Interviewer: The target is the DUF1801 domain-containing protein from Leptospira ognonensis.

Target sequence: MHKQTKMDLQNPMVAEVYFNYPVAIREKLLQLRALVLLVARQTEGVGRIEEGLRWGEPSFLTTESKSGSTIRVHTVKNHPNQYAMYFNCKTDLINRFHQKYPTKLKFSGNRAILFELDEEIPLEIVKECITEALTYNLKKSKK

Starting minibinder sequence: SEFKKALRELLEYLEERNPDTPEDIRKDVKEFLKKKGFEKYLSERMLKRIVSAGVEAMEKGRQYFLNFVKNLQ

The two are predicted to dock like this:
């Protein structure tokens, strides 16, 4: 892998947010980032992902294609050994994930999948969740 | 003050709801503050100021909203 692939963040504000996380958290959040970008490349209709900040947190937007709903990654308030992937609470995404994976994923309210630092990320399941979010509006428009 | 405390709680509410657009922020702001009994603070001018601060928090970070709250009279 090229060095630039590890440091391919173009928005310096987003890059600084990642670098300010504790190292163990940063590594996991960057792993989630890599999964989002991978799913976007492999999924028809998603196109380019715009990385920015939403609520001060690294965010993945489908601004060009408008195919999906925003994904965020961040820490969990008052839980230094947790991190999370966040979804727009006005969607039914977390409800869908809870019904599909009631024991394989942990959730916070109707907006987050929770992860523990000392656990492996369930890659296949998380990639499916990312796909649902990034294509959220495509499935609605296909009635 | 009670209104400033409600605005700090509103910020946490917005962060939980993850609104994607200024219109969604506006809806969430109105709903939250009316439920908390602060309808008298919801003039169009005040609502625009709160929503604008919410948009800045969404795009640039929560400190922008907290600064807005701190600077309210």
């Amino acid at each position: 892998m090229h060095k630039q692939t590890k440091m391919d963040l173009q928005n310096p504000m987003v890059a600084e947010v990642y670098f300010n996380y504790p190292v163990a958290i940063r590594e996991k959040l960057l792993q989630l980032r890599a999964l989002v970008l991978l799913v976007a490349r492999q999924t028809e209709g998603v196109g380019r992902i715009e990385e920015g900040l939403r609520w001060g947190e690294p965010s993945f937007l489908t601004t060009e294609s408008k195919s999906g709903s925003t994904i965020r990654v961040h820490t969990v308030k008052n839980h230094p050994n947790q991190y999370a992937m966040y979804f727009n609470c006005k969607t039914d995404l977390i409800n869908r994930f809870h019904q599909k994976y009631p024991t394989k994923l942990k959730f916070s309210g109707n907006r987050a999948i929770l992860f523990e630092l000392d656990e492996e990320i369930p890659l296949e399941i998380v990639k499916e969740c990312i796909t649902e979010a990034l294509t959220y509006n495509l499935k609605k428009s296909k009635k | 003050s009670e209104f400033k405390k409600a605005l700090r709680e509103l910020l946490e509410y917005l962060e939980e709801r993850n609104p994607d657009t200024p219109e969604d922020i506006r809806k969430d702001v109105k709903e939250f503050l009316k439920k908390k009994g602060f309808e008298k603070y919801l003039s169009e001018r005040m609502l625009k100021r709160i929503v604008s601060a919410g948009v800045e928090a969404m795009e640039k970070g929560r400190q922008y909203f907290l600064n807005f709250v701190k600077n309210l009279q």

All the structures and effects discussed here are computed predictions, untested by experiment.

What does N18P+M58R+Q63E do to the binder?

Designer: It is predicted to diminish binding, so the starting design remains the reference. There, the binder's loop residue N18 rests against target R72 and N88, while M58 in helix 3 lies against target R54 and W55. Binder Q63 has no lasting contact. The variant cannot be placed reliably on the target. Proline may distort the loop, but no substitution can be singled out.

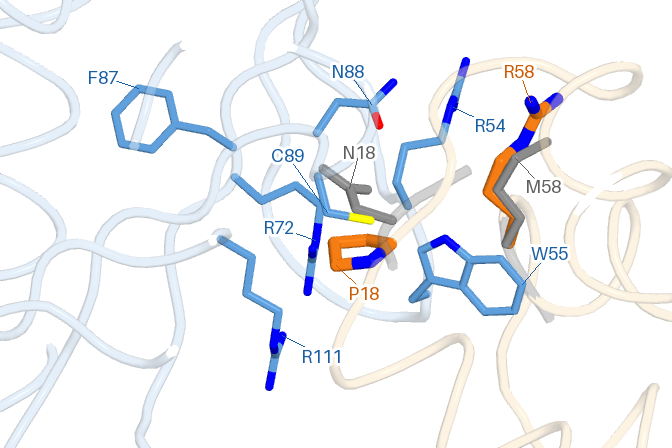
Binder substitutions N18P+M58R, with old side chains in gray, new ones in orange and target residues, including R54, W55, R72 and N88, in blue. Only one of the repeated predictions is pictured each time, with dashes for its possible hydrogen bonds; only those that persist from model to model count as bonds in the text.

Interviewer: What about M58E alone?

Designer: This too is predicted to diminish binding. Besides its packing, binder M58 makes a backbone-to-backbone hydrogen bond with target W55, and with glutamate no dependable binding arrangement emerges. A carboxylate may be a poor replacement for a long, flexible, nonpolar chain beside a tryptophan ring.

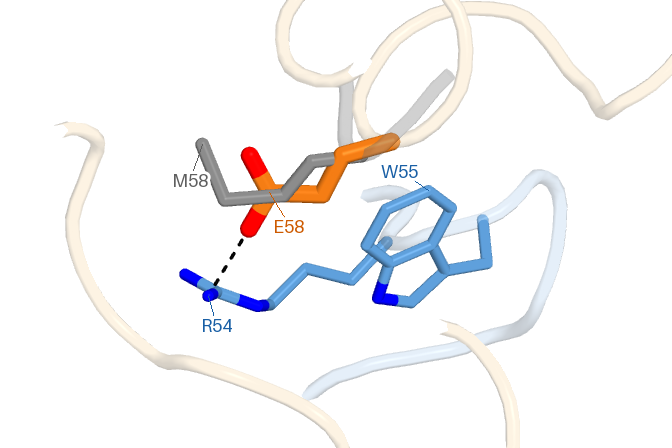
Binder M58E beside target R54 and W55.

Interviewer: How does E16T+N18Q+D20T fare?

Designer: Predicted binding is essentially unchanged, and the reference stays. Binder T16 only grazes target R111, where E16 packs and makes a backbone hydrogen bond. In the binder's loop, Q18 contacts target W55 and hydrogen bonds to R72, while T20 keeps the bond to target T70 and adds a backbone bond to R54. Both let go of target N88, so gains and losses may cancel.

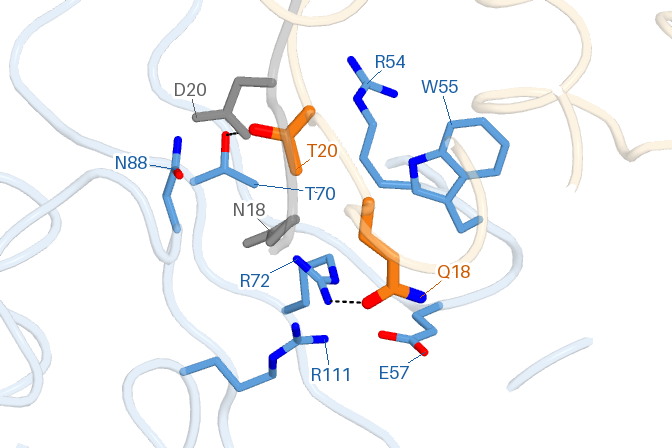
Binder N18Q+D20T among target residues including R54, W55, T70, R72 and N88.

Interviewer: And E59D, in helix 3?

Designer: It leaves predicted binding about level and is not kept. Binder E59 just brushes target L53 and R54, whereas the shorter aspartate forms a salt bridge with R54. That pairing alone seems to add little here.

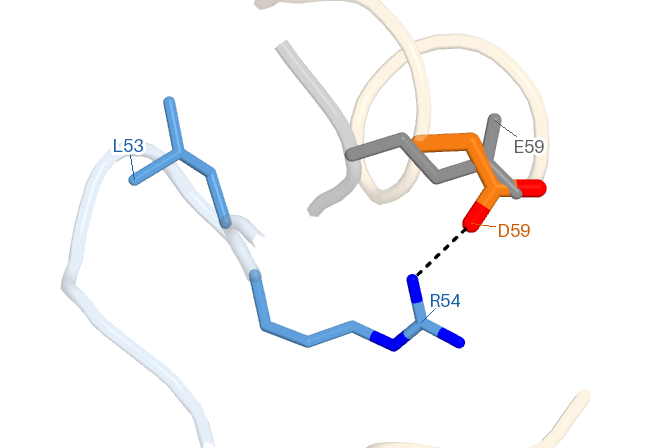
Binder E59D next to target L53 and R54.

Interviewer: What happens with D20Y?

Designer: The tyrosine is predicted to diminish binding. In the reference, the binder's loop residue D20 hydrogen bonds to target T70 and N88. The variant's placement is uncertain, so I can only infer that a bulky ring fits poorly at a polar site that accepts aspartate or threonine.

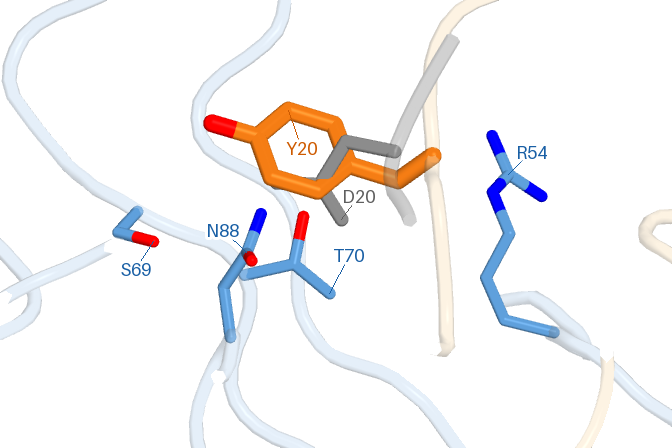
Binder D20Y with target R54, S69, T70 and N88.

Interviewer: What does K27R+D28N+M58F give?

Designer: Binding is predicted to diminish, and no trustworthy complex emerges. In the reference's helix 2, D28 forms a salt bridge with target K90, which binder K27 hardly reaches. Asparagine removes that negative charge, and phenylalanine puts a rigid ring where binder M58 meets target R54 and W55. Either could hurt, but the effects are not separated.

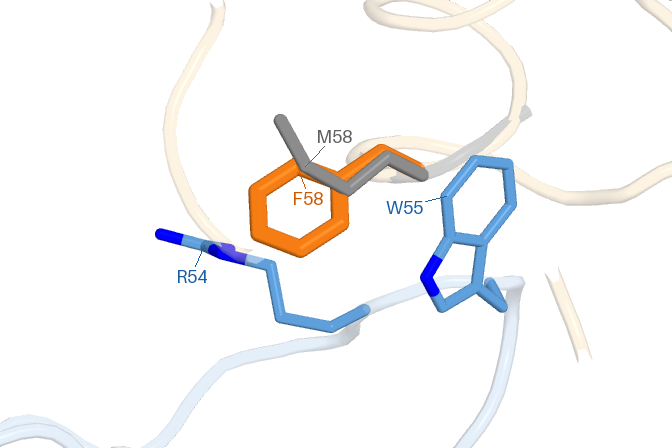
Binder M58F alongside target R54 and W55.

Interviewer: How about E16P+D20F+K60E?

Designer: That combination is predicted to diminish binding, with no clear position on the target. Proline may disturb helix 1 where binder E16 meets target R111, and phenylalanine cannot make the side-chain hydrogen bonds of binder D20 to target T70 and N88. Binder K60 only skims target M13. The result agrees with D20Y, though it does not isolate the ring.

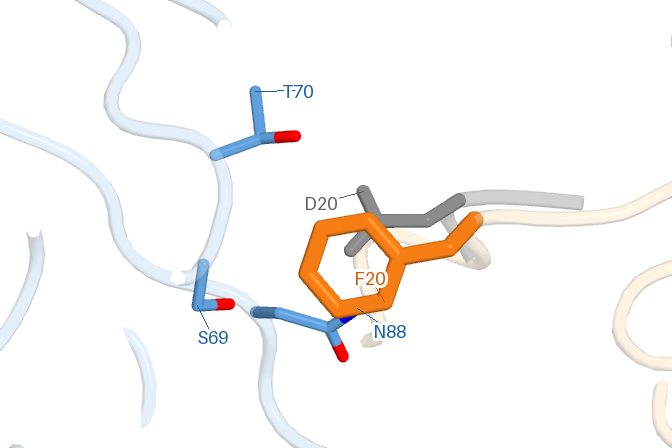
Binder D20F, overlaid on the reference's pose, near target S69, T70 and N88.

Interviewer: What does E59F do?

Designer: Predicted binding holds steady, and the substitution is not kept. Binder F59 lies against target R54, which E59 scarcely touches, but binder E15 loses its contact with target W55. The two changes may offset each other.

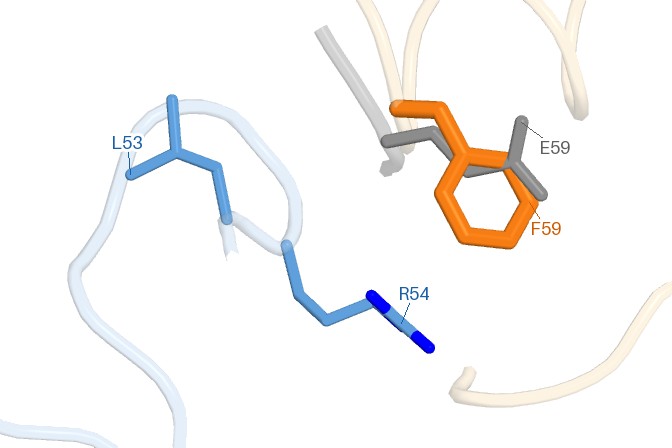
Binder E59F near target L53 and R54.

Interviewer: And L14R+E16R+I25V?

Designer: Diminished binding is the prediction, so the starting design is still the reference. Binder L14 and I25, from helices 1 and 2, both lean on target W55, and binder E16 meets target R111. The new contacts cannot be read with confidence. Plausibly, the tryptophan loses nonpolar cover while the arginine at binder position 16 faces a like charge.

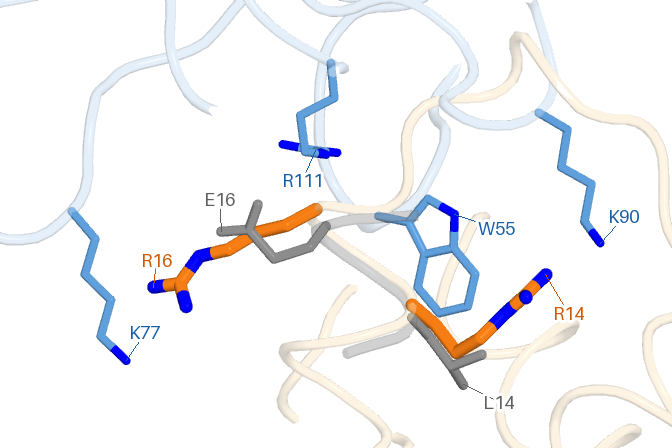
Binder L14R+E16R, overlaid on the reference's pose, with target W55, K77, K90 and R111.

Interviewer: What comes of N18K+K27E+E59D?

Designer: It is predicted to boost binding greatly and becomes the reference. Binder K18 stretches along target W55 and R72 to form a salt bridge with E57, which the short, neutral asparagine cannot make. Binder E27 pairs with target K90, and binder D59 with target R54. Elsewhere, binder D20 trades its hydrogen bond to target T70 for a salt bridge with R72, and binder R17 and D24 gain backbone hydrogen bonds to target R111 and K90, respectively. Since E59D alone changes little, the gain probably needs one or both of the other substitutions.

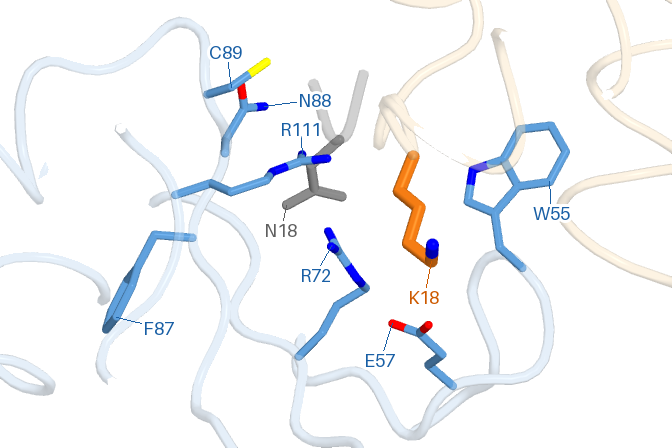
Binder N18K amid target residues including W55, E57, R72 and N88.

Interviewer: From there, what does D59K do?

Designer: It is predicted to boost binding further and is carried forward. Binder position 59 gives up its salt bridge with target R54, and the lysine rests against that arginine despite their like charges. These contacts do not explain the gain.

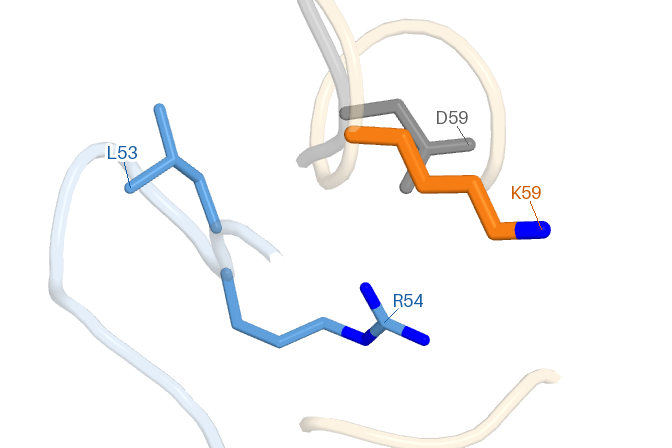
Binder D59K beside target L53 and R54.

Interviewer: How does E15D+K18R+D20E compare?

Designer: It is predicted to diminish binding sharply, although every charge is conserved. Binder D15 nearly loses touch with target W55. Binder R18 keeps the bridge to target E57 but sits near the positive R72 and R111. Binder E20 still reaches target T70 and N88 but loses the links to R54 and R72, and binder E27 loses its bridge to target K90. Side-chain length and shape appear to matter as well as charge.

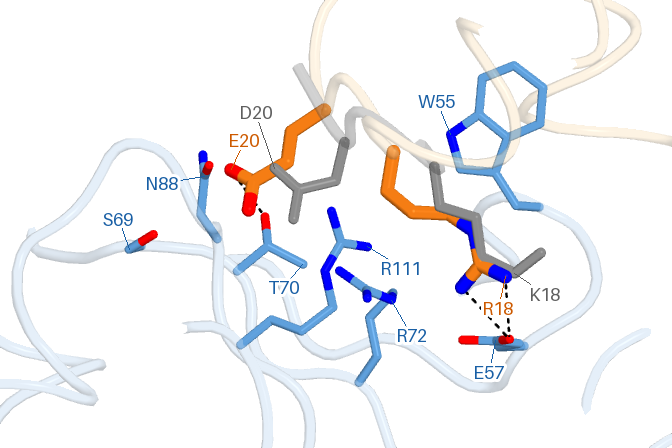
Binder K18R+D20E with target residues including W55, E57, T70, R72, N88 and R111.

Interviewer: What about M58R by itself?

Designer: Binding is predicted to diminish, so the reference keeps methionine. Binder R58 preserves the packing and the backbone bond with target W55, but brings positive charge close to target R54, already bordered by binder K59. That crowding of charge may be the cost. Binder A57 also slips off target W55, and binder D20 loses its backbone bond to target R54.

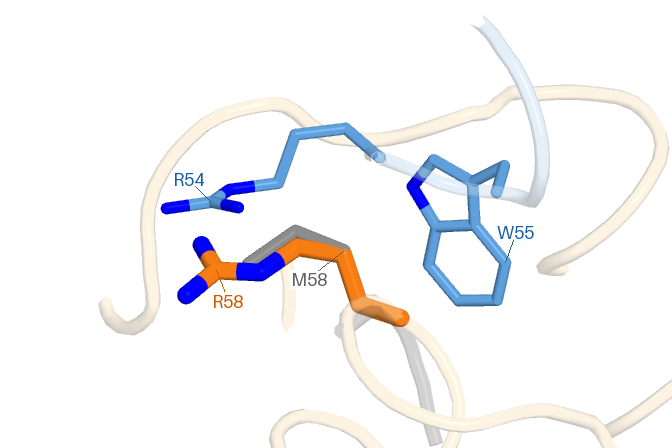
Binder M58R next to target R54 and W55.

Interviewer: And M58R+K59D+N67D?

Designer: Together they are predicted to boost binding, giving a new reference. Binder R58 makes the same contacts as in the previous design, but D59 restores a salt bridge with target R54, and binder D20 switches its bridge from target R72 to R54. Binder D67, in helix 4, makes no stable contact. Perhaps the two acids around R54 make the neighboring arginine acceptable. Neither R58 nor D59 is favored alone against the previous reference, which suggests interdependence, though N67D may contribute.

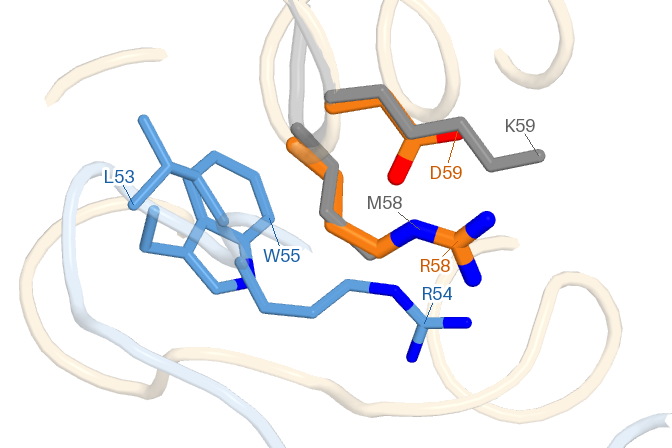
Binder M58R+K59D with target L53, R54 and W55.

Interviewer: What is the effect of D59L?

Designer: Leucine is predicted to diminish binding strongly and is not kept. It touches target R54 but cannot pair with its charge. Binder D20 also shifts its bridge from R54 back to target R72, and binder D24 loses a hydrogen bond to target N88. Position 59, tolerant beside M58, seems to need the acid beside R58.

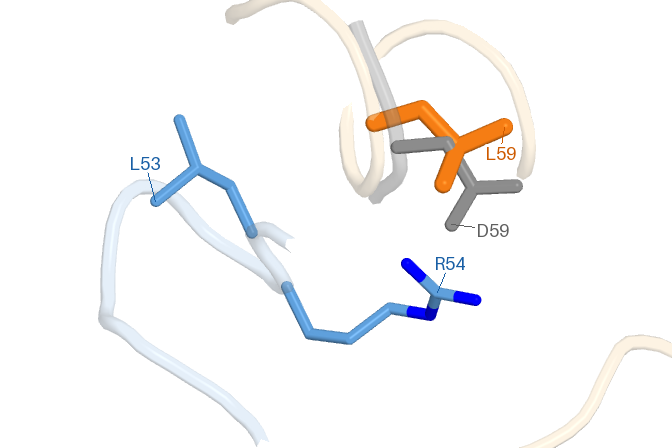
Binder D59L near target L53 and R54.

Interviewer: What does R58E do?

Designer: Predicted binding diminishes steeply. Binder E58 keeps the packing and backbone bond and even gains a salt bridge with target R54. However, binder D20 turns from R54 to target R72 and loses its hydrogen bond to T70. The new acid may compete with D20, so an added salt bridge need not be a net gain.

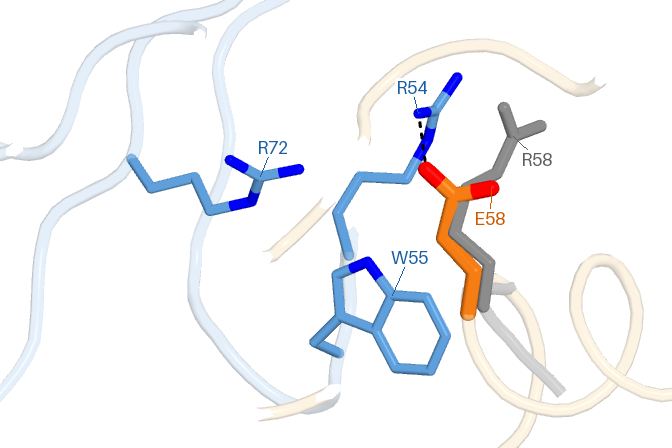
Binder R58E with target R54, W55 and R72.

Interviewer: How about R58L?

Designer: This is also predicted to diminish binding by a wide margin. Leucine retains the contacts with target R54 and W55 and removes the like charge, yet binder D20 again exchanges target R54 for R72 and loses its bond to T70. Nonpolar packing alone apparently cannot replace the arginine here.

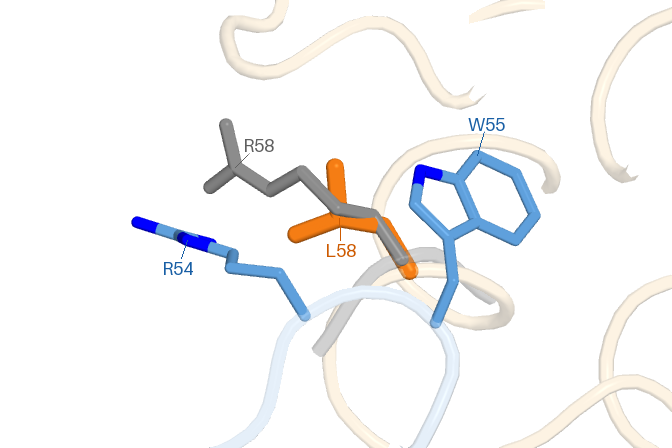
Binder R58L alongside target R54 and W55.

Interviewer: And R58N?

Designer: Asparagine is predicted to diminish binding greatly, leaving the reference in place. It keeps the packing and adds hydrogen bonds to target W55, but binder D20 once more moves its bridge from target R54 to R72. That shift accompanies every replacement of R58 and may signal a less favorable fit. It is unlikely to be the whole explanation, since the R72 bridge also appears in earlier improved designs.

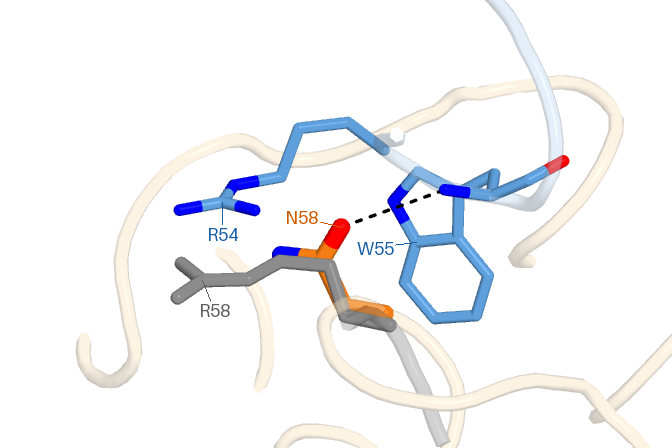
Binder R58N beside target R54 and W55.

Interviewer: Which design is best overall?

Designer: The one carrying N18K+K27E+M58R+E59D+N67D relative to the start. These substitutions are predicted to boost binding greatly, and the interface is modelled with confidence.

Final sequence: SEFKKALRELLEYLEERKPDTPEDIREDVKEFLKKKGFEKYLSERMLKRIVSAGVEARDKGRQYFLDFVKNLQ

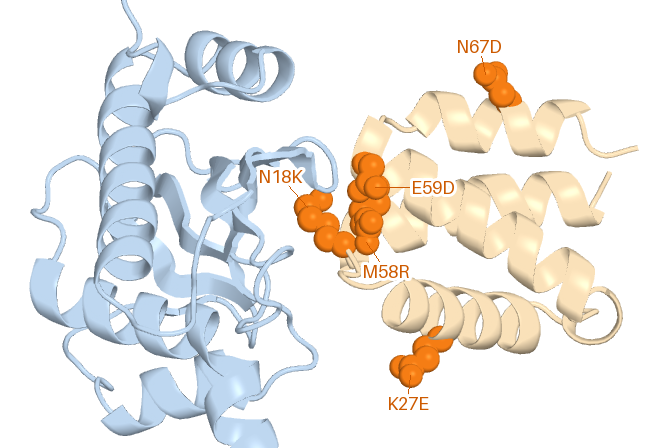
The whole final complex, with the target in pale blue, the binder in pale orange and side chains that differ from the start as orange spheres.

Interviewer: So what does this target want from a binder?

Designer: The predictions favor enclosing target W55 with binder L14, E15, K18, P19 and R58, supported by backbone hydrogen bonds from positions 19 and 58. Around that ring they favor matched charges: a lysine at binder position 18 for target E57 and an acid at 27 for target K90, although those two are only assessed together. At binder position 20 they favor a small polar side chain, with aspartate reaching target R54, T70 and N88. Arginine at binder position 58 does best with aspartate at 59, which pairs with target R54.

The predictions argue against aromatic rings at binder position 20, adjacent positive charges at 58 and 59, leucine at 59 beside R58, and glutamate, leucine or asparagine in place of R58. From combined substitutions only, they also discourage proline at 16 or 18, a charge at 14, and assuming that same-charge swaps in and near the loop are harmless.